Client: How does a binder grip a surface where acidic side chains lie among greasy ones? Covering the hydrophobic groups is favourable, but taking water away from a carboxylate is costly unless it finds a new partner. That is the problem at this site on a YopX family protein from Leuconostoc, and my binder is a nanobody.

The target sequence is: MREIKFRAWNSSISVLANVIEIRFNQNSILTDDSKFLWDLNKAVLEQYTGIDDRVGNAVCENDIVEIEYTAGHHEKWDMDTLARIEDYDDVDTIVRGVVHIWPSTGVIINHISSENPEQFVGDYRVPQYLHINRDCIVIGNIHENVDLLVDGTDRISPDDIGNDIHEFLHGGDK

The starting nanobody is: QVQLQESGGGLVQAGGSLRLSCAASGNTNNLLWMGWYRQAPGKEREFVAAISWSGRTYYADSVKGRFTISRDNAKNTVYLQMNSLKPEDTAVYYCASLFRGYWGQGTQVTVSS

Structure prediction before any mutation:
């Protein structure tokens, strides 16, 4: 049975804390960081995905994770009867992305960037999103580790990410 | 089709240092994330440190500031430099690929008080 739990970000005090109670009738949240209630409308709730990463960290919405991604094989053919065989399998890279839970899609990452951007030119592009499972590692979150997102690019269009309502990285688009 | 071999374990006094090595052989091209885990007697195996092919590192809180993971990609070898060792660091240390399921046989580290 999947555990149902949340954390919450309070930007007024720059605190990320585990949620103990959500009081909808009072628009408030009780967390494990303090005995004071937070205003639900001023907190960012982040749900546990039900996935723990390979080092035992819970994976939540708005975490930044790294996964291994294979770009597939590379194959070239000359259509003018000149056979050139360039066939590269196992083009592996490490990609990073921001975790979301999309209602019709599942647990995904978007805002994907590769450690090897030179491998994604021409007809080869990083995906707009990828499903994830436990084969990941949490490297930070969008609140405390914004510097991890600066090394990525904004060349992944927010329009291509679909219906992600909390698009933190979208704000860097000119 | 990948073999991982740890070395460098042994007995050391508290406050001392030790350097573990993990040599990978076989088809090593897809070992992008490598790391160290440890298991003390009577305890569950726990994460110690991880390093990506590009050199990004992550550490368990209990070892942060004392241990340093590094790798030499030309030698397909991962290192764990352990400084300021404490008796609670006593464990069998395992080298592993984080996502490919390869594990070494382990090397004993014993820290005497």
């Amino acid at each position: 049975m999947r555990e149902i739990k949340f954390r919450a970000w309070n930007s007024s005090i720059s605190v990320l804390a585990n949620v103990i109670e959500i009081r909808f009738n009072q628009n408030s949240i009780l967390t494990d960081d303090s005995k004071f209630l937070w205003d639900l409308n001023k907190a960012v709730l982040e749900q546990y995905t039900g996935i723990d990463d390979r080092v035992g960290n819970a994976v939540c919405e708005n975490d930044i994770v790294e996964i291994e991604y294979t770009a597939g094989h590379h194959e070239k053919w000359d259509m003018d009867t000149l056979a050139r065989i360039e066939d590269y399998d196992d083009v592996d890279t490490i990609v990073r992305g921001v975790v979301h839970i999309w209602p019709s899609t599942g647990v995904i990452i978007n805002h994907i960037s590769s450690e090897n951007p030179e491998q994604f030119v021409g007809d080869y592009r990083v995906p707009q999103y990828l499903h994830i499972n436990r084969d990941c590692i949490v490297i930070g979150n969008i609140h405390e580790n914004v510097d991890l997102l600066v090394d990525g690019t904004d060349r992944i269009s927010p329009d291509d990410i679909g219906n992600d309502i909390h698009e933190f990285l979208h704000g860097g688009d000119k | 089709q990948v073999q991982l071999q740890e070395s460098g374990g042994g007995l050391v006094q508290a406050g001392g240092s030790l350097r573990l090595s993990c040599a990978a052989s076989g088809n090593t091209n897809n070992l992008l994330w490598m790391g160290w885990y440890r298991q003390a007697p009577g305890k569950e195996r726990e994460f110690v440190a991880a390093i990506s092919w590009s050199g990004r590192t992550y550490y368990a809180d209990s070892v942060k500031g004392r241990f340093t993971i590094s790798r030499d990609n030309a030698k397909n070898t991962v290192y764990l430099q352990m400084n300021s060792l404490k008796p609670e660091d006593t464990a069998v240390y395992y080298c592993a690929s984080l996502f490919r399921g390869y594990w070494g046989q382990g090397t004993q580290v014993t820290v005497s008080s």

Consultant: The structures and binding effects here all come from computation, not measurement. Residues are numbered sequentially along each chain, not by an antibody scheme. Each variant is compared with the parent, meaning the best design so far.

Client: Does the variant with F99→P, in CDR3, bind more tightly than the starting nanobody?

Consultant: No, predicted binding is weaker. Proline removes an aromatic ring and restricts the backbone, but neither design has a reliable placement on the target, so I cannot point to a lost contact. The starting design stays as the parent.

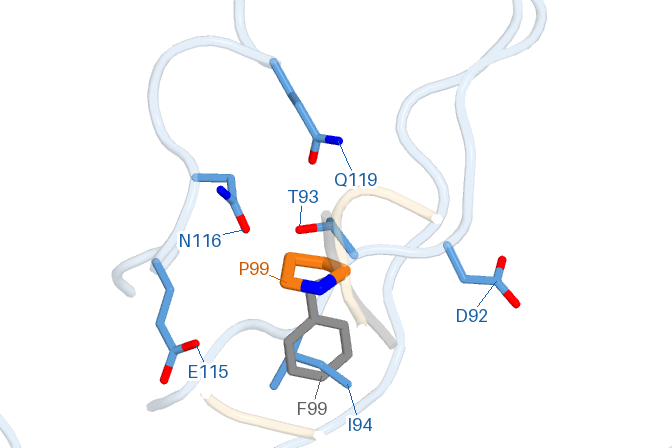
F99→P near target I94, E115 and N116, with the old binder laid onto the new pose, the old side chain gray, the new one orange and target residues blue. In every panel, a dashed line is a polar contact in that particular model; the discussion ignores those that don't recur across predictions.

Client: Does pairing L98→F with F99→A in CDR3 cost us anything in binding?

Consultant: Yes, binding is predicted to drop. The pair effectively moves the aromatic ring back one position and leaves a methyl group in its place. The binding geometry is uncertain before and after, and the effects of the two mutations cannot be separated.

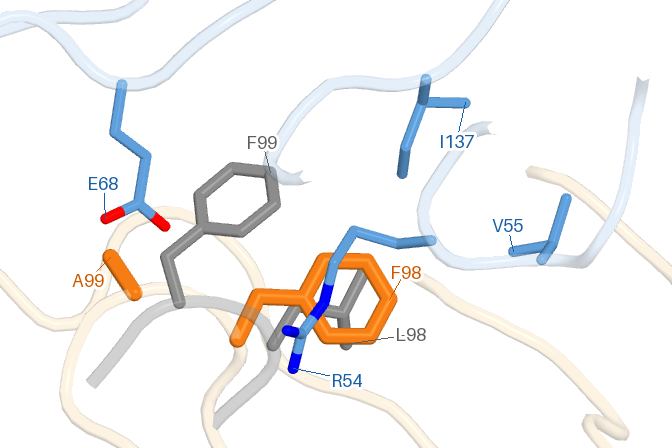
L98→F and F99→A with target R54, V55, E68 and I137, the old binder laid onto the new pose.

Client: Would a variant with L32→K in CDR1 and Y58→W in CDR2 outcompete the parent?

Consultant: No, it would be expected to lose. A hydrophobic side chain becomes charged and an aromatic one grows larger. Either could be responsible, and there is no trustworthy pose to decide between them.

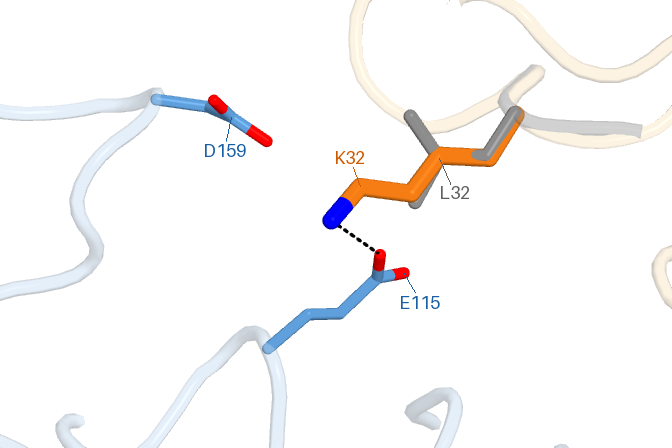
L32→K with target E115 and D159, the old binder superimposed on the new pose.

Client: Does L98→Q alone favour binding or disfavour it?

Consultant: It disfavours it, by prediction. Glutamine puts a polar amide where CDR3 has a hydrocarbon branch. The nanobody's placement remains unsettled, so contacts do not explain the result, and leucine stays.

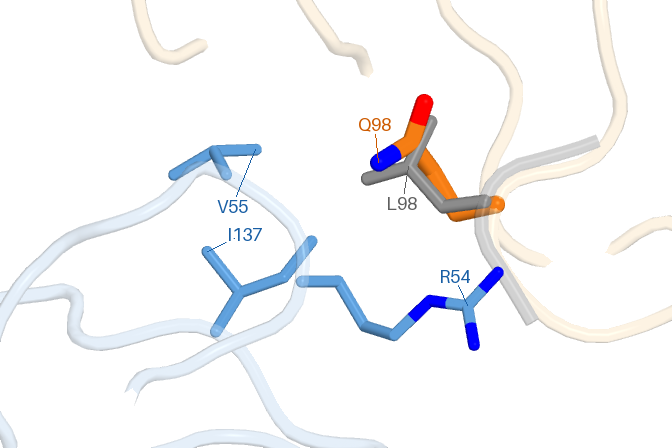
L98→Q with target R54, V55 and I137.

Client: Would W33→I in CDR1, together with F99→H in CDR3, be a gain or a loss?

Consultant: A predicted loss. Both mutations shrink large aromatic side chains, and histidine is also more polar than phenylalanine. Less hydrophobic surface to bury is a possible reason, though neither complex is modelled firmly enough to show it.

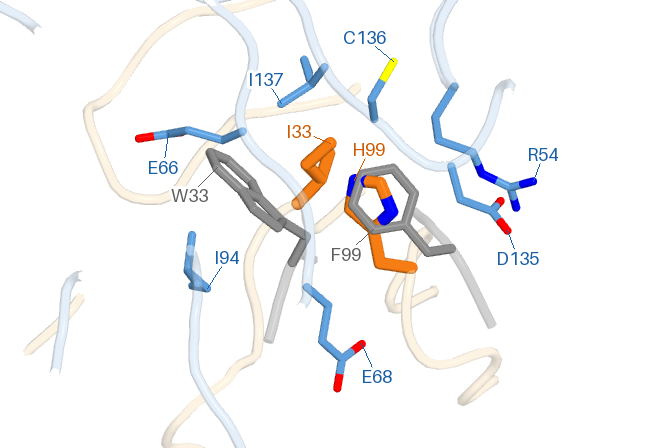
W33→I and F99→H with target residues including R54, E66, E68, I94 and I137.

Client: Does the W53→I variant, changed in CDR2, bind more tightly than the parent?

Consultant: Yes, it is predicted to bind more tightly, and it becomes the parent. The nanobody now adopts a credible pose, yet its I53 only grazes target E115. That hardly explains the gain. Perhaps the bulky tryptophan obstructs this approach or shapes the loop unfavourably, but that is an inference.

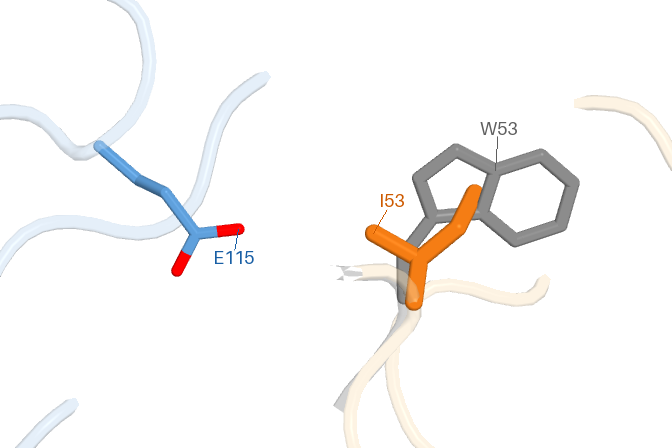
W53→I with target E115.

Client: Does R100→N in CDR3 cost us anything?

Consultant: Yes, a great deal of predicted binding. In the parent, binder R100 forms a salt bridge with target E68. With the shorter, neutral asparagine, the complex no longer has a dependable pose. The missing bridge may contribute in this parent, although one substitution cannot tell us whether charge, length or loop shape matters. Arginine stays.

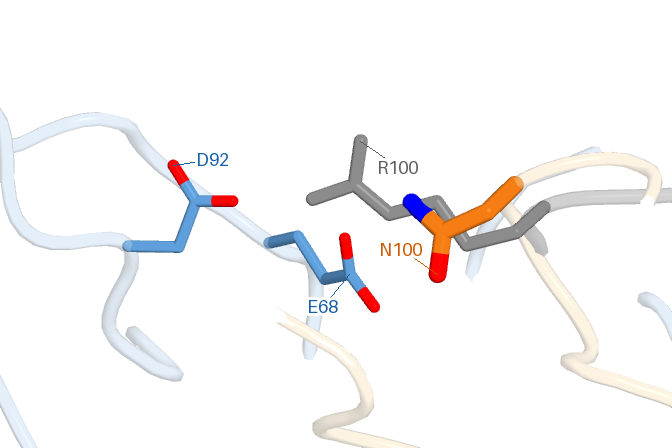
R100→N with target E68 and D92.

Client: Would a variant with N30→S in CDR1 and S54→Y in CDR2 outcompete the parent?

Consultant: Yes, the predictions suggest it would, and both mutations carry forward. Binder position 30 only brushes target E68 and D92, whether it is asparagine or serine. At binder position 54, serine's hydrogen bond to target E115 gives way to a tyrosine that hydrogen bonds to target T93 and lies against I94, E115 and N116.

Elsewhere, binder R56 gains contact with target I139, while binder L98 loses contact with target I137. The broad tyrosine ring is the more obvious explanation, but no variant separates it from N30→S.

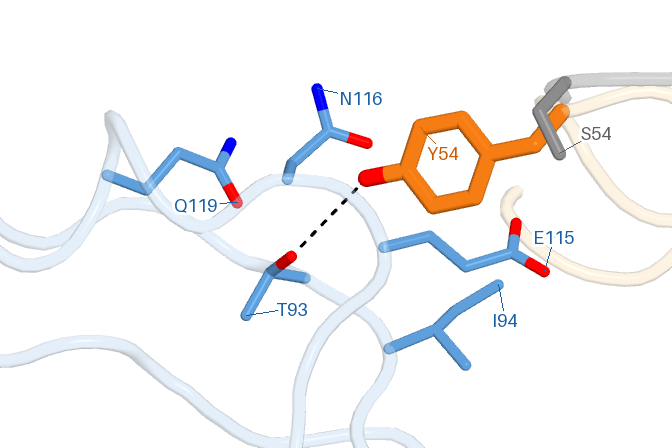
S54→Y with target T93, I94, E115, N116 and Q119.

Client: Does A50→W in CDR2 favour binding or disfavour it?

Consultant: It strongly disfavours it in the predictions. Binder A50 makes no consistent contact with the target, and with tryptophan there the nanobody loses its defined placement. A position without contacts does not necessarily have spare room: the large ring may crowd neighbouring binder residues or the interface itself. The parent keeps alanine.

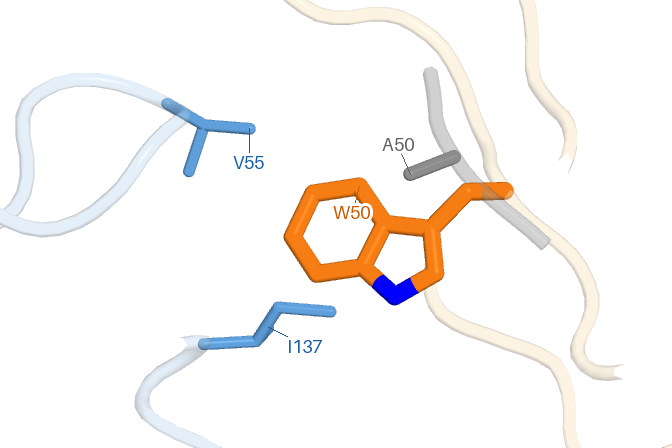
A50→W with target V55 and I137.

Client: Would R100→K be a gain or a loss?

Consultant: Neither one, as modelled. Binder R100 now forms salt bridges with target E68 and D92, and lysine keeps only the one to E68. Binder Y58 also shifts, gaining contact with target I139 while giving up its contact with V55 and its hydrogen bond to N57. Lysine seems an adequate substitute beside these acids, but it offers no advantage, so the parent stands.

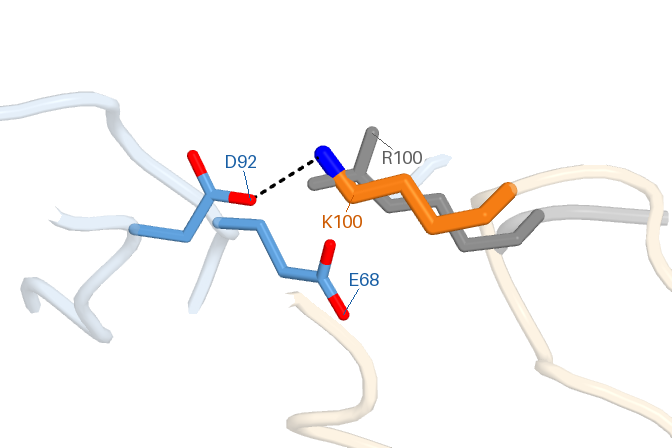
R100→K with target E68 and D92.

Client: Does the L32→H variant bind more tightly than the parent?

Consultant: No, computed binding is far weaker. Binder L32, in CDR1, nestles against target E68, D92, T93 and I94, whereas the histidine variant has no well-defined pose. Despite the nearby acids, this spot may suit an aliphatic side chain that fits against the isoleucine and the carbon portions of its neighbours. A flat, polar ring would fill that space differently.

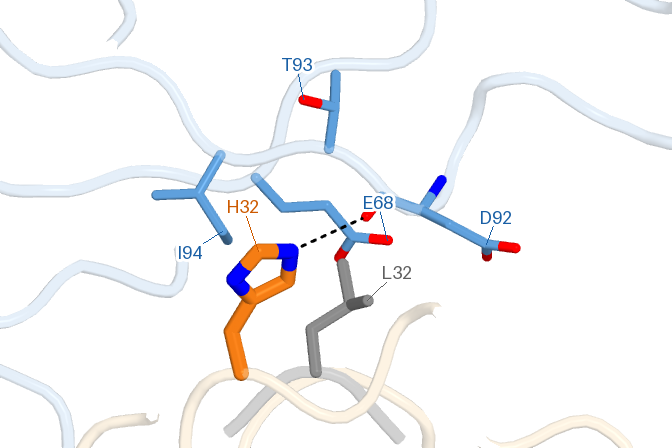
L32→H with target E68, D92, T93 and I94.

Client: Does Y58→V in CDR2 cost us anything?

Consultant: No, it brings a large predicted gain and gives us a new parent. Binder Y58 rests against target V55 and I137 and hydrogen bonds to N57. Valine keeps only the I137 contact, and binder Y54 also loses its hydrogen bond to target T93.

The gains appear elsewhere. Binder W33 now hydrogen bonds to target E66 and meets I139, and the backbone of binder L98 hydrogen bonds to target R54. My inference is that the smaller side chain lets the nanobody seat itself better. A residue can make reasonable contacts of its own while keeping other loops from making theirs.

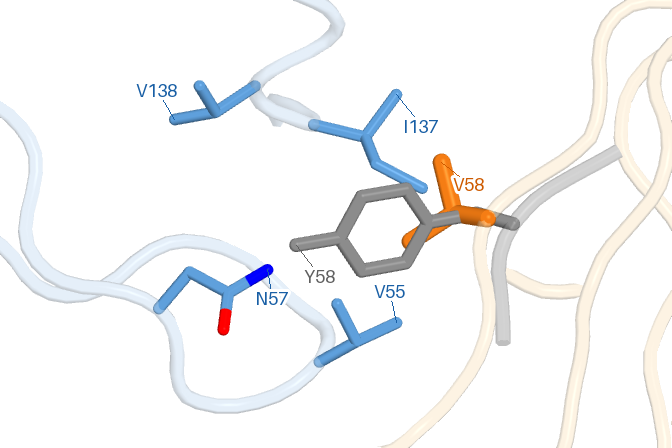
Y58→V with target V55, N57, I137 and V138.

Client: Would a variant with L32→A in CDR1 and R56→E in CDR2 outcompete this parent?

Consultant: No, it is expected to lose by a wide margin. Alanine gives up leucine's packing against target E68, D92 and T93 and scarcely reaches I94. Binder R56 forms salt bridges with target E66 and E115 and lies against I139, although it sits near the positive target R96. Glutamate reverses that pattern, pairing with R96 but facing the negative E66 and E115.

Binder W33 also loses its backbone hydrogen bond to target E68, and binder V58 comes away from target I137. Charge repulsion and poorer packing are both plausible causes, and this variant cannot apportion them.

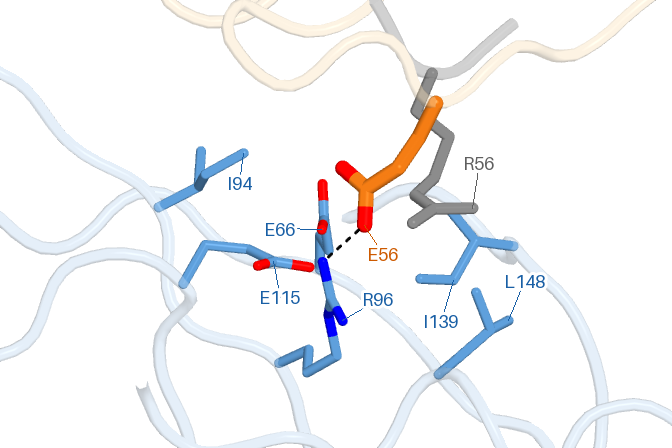
R56→E with target residues including E66, R96, E115 and I139.

Client: Does L98→P with F99→Y, both in CDR3, favour binding or disfavour it?

Consultant: It heavily disfavours predicted binding. In the parent, binder L98 touches target V55 and makes its backbone hydrogen bond to R54, while binder F99 sits among target R54, E68, D135, C136 and I137. The variant has no reliable pose. Proline lacks a backbone NH and could distort the loop, and tyrosine's hydroxyl might not fit where phenylalanine does. Either or both could matter.

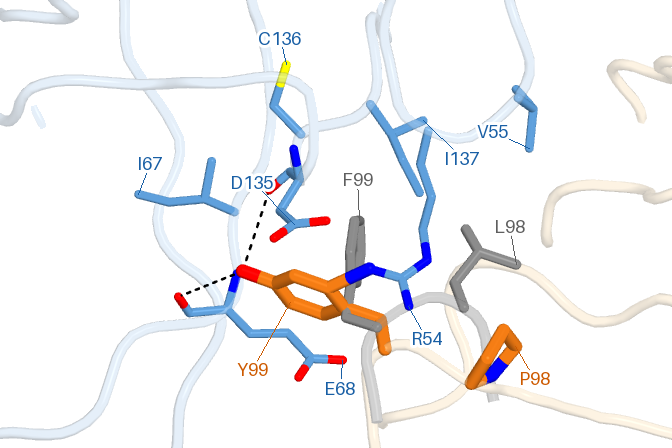
L98→P and F99→Y with target residues including R54, V55, E68, D135 and I137.

Client: Would L98→M with R100→I be a gain or a loss?

Consultant: Neither, according to the predictions, so the parent stays. Methionine preserves the backbone hydrogen bond to target R54 and leans on that residue instead of V55. Isoleucine gives up the salt bridges to target E68 and D92, making only a glancing contact with E68.

A positive charge at binder position 100 therefore looks dispensable here, although methionine might be compensating. The earlier asparagine result comes from a different parent and may reflect more than lost charge.

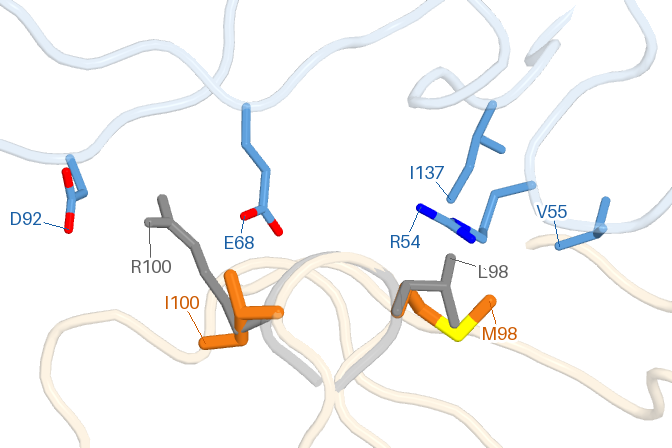
L98→M and R100→I with target R54, V55, E68, D92 and I137.

Client: Does R100→K, now in the parent carrying V58, give tighter binding?

Consultant: No, modelled binding is essentially unchanged. This time lysine reproduces arginine's salt bridges with target E68 and D92, which fits an even exchange of positive side chains. The parent keeps arginine.

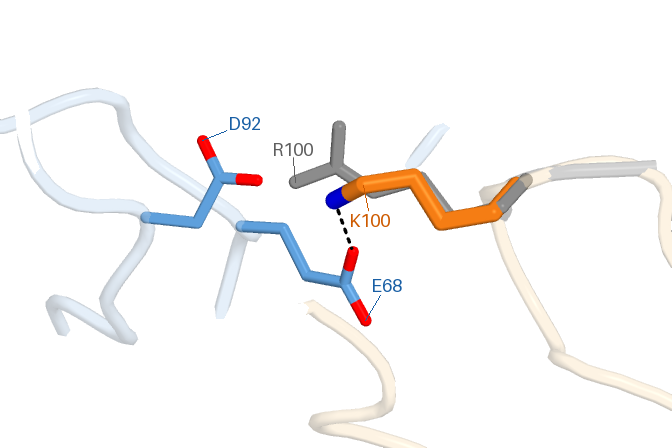
R100→K with target E68 and D92.

Client: Which design is best overall?

Consultant: The one carrying N30→S, W53→I, S54→Y and Y58→V. It is predicted to bind far better than the start, and its interface is modelled with confidence.

Its sequence is: QVQLQESGGGLVQAGGSLRLSCAASGNTNSLLWMGWYRQAPGKEREFVAAISIYGRTVYADSVKGRFTISRDNAKNTVYLQMNSLKPEDTAVYYCASLFRGYWGQGTQVTVSS

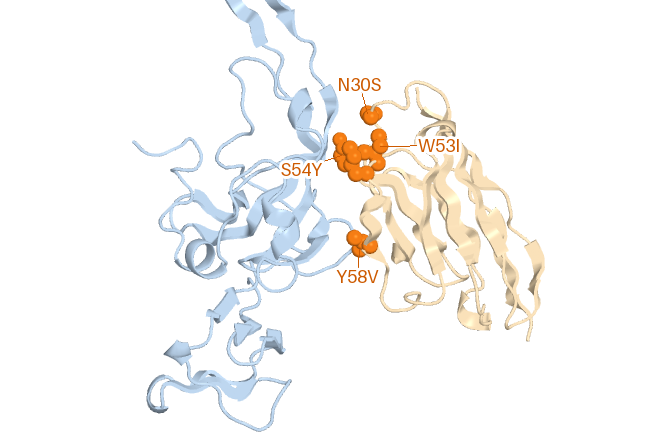
The whole final complex, with the target pale blue, the binder pale orange and the side chains that differ from the start as orange spheres.

Client: What does this target want from a binder, then?

Consultant: The predictions favour hydrophobic side chains over its strands, with polar partners for the acids among them. In CDR1, that means leucine at 32 against target I94, and tryptophan at 33, which covers target I94, I137 and I139 while hydrogen bonding to E66 and, through its backbone, E68. In CDR3, phenylalanine at 99 fits beside target R54 and I137, and leucine or methionine at 98 keeps the backbone bond to target R54. The binder's framework F47 adds contact with target V55.

In CDR2, the favoured design has tyrosine at 54 and an arginine at 56 facing target E66 and E115, though neither is varied alone. Its other choices are compact: alanine at 50, isoleucine at 53 and valine at 58. Binder position 100 accepts arginine or lysine, and also isoleucine alongside M98.

The predictions argue against bulky aromatics at binder positions 50, 53 and 58, histidine at 32, glutamine at 98, proline at 99 and asparagine at 100. Paired mutations also cast doubt on an acid at 56, proline at 98 and smaller residues at 32 or 33. Above all, they favour side chains sized to let the loops settle onto the target together, even when one residue gives up contacts of its own.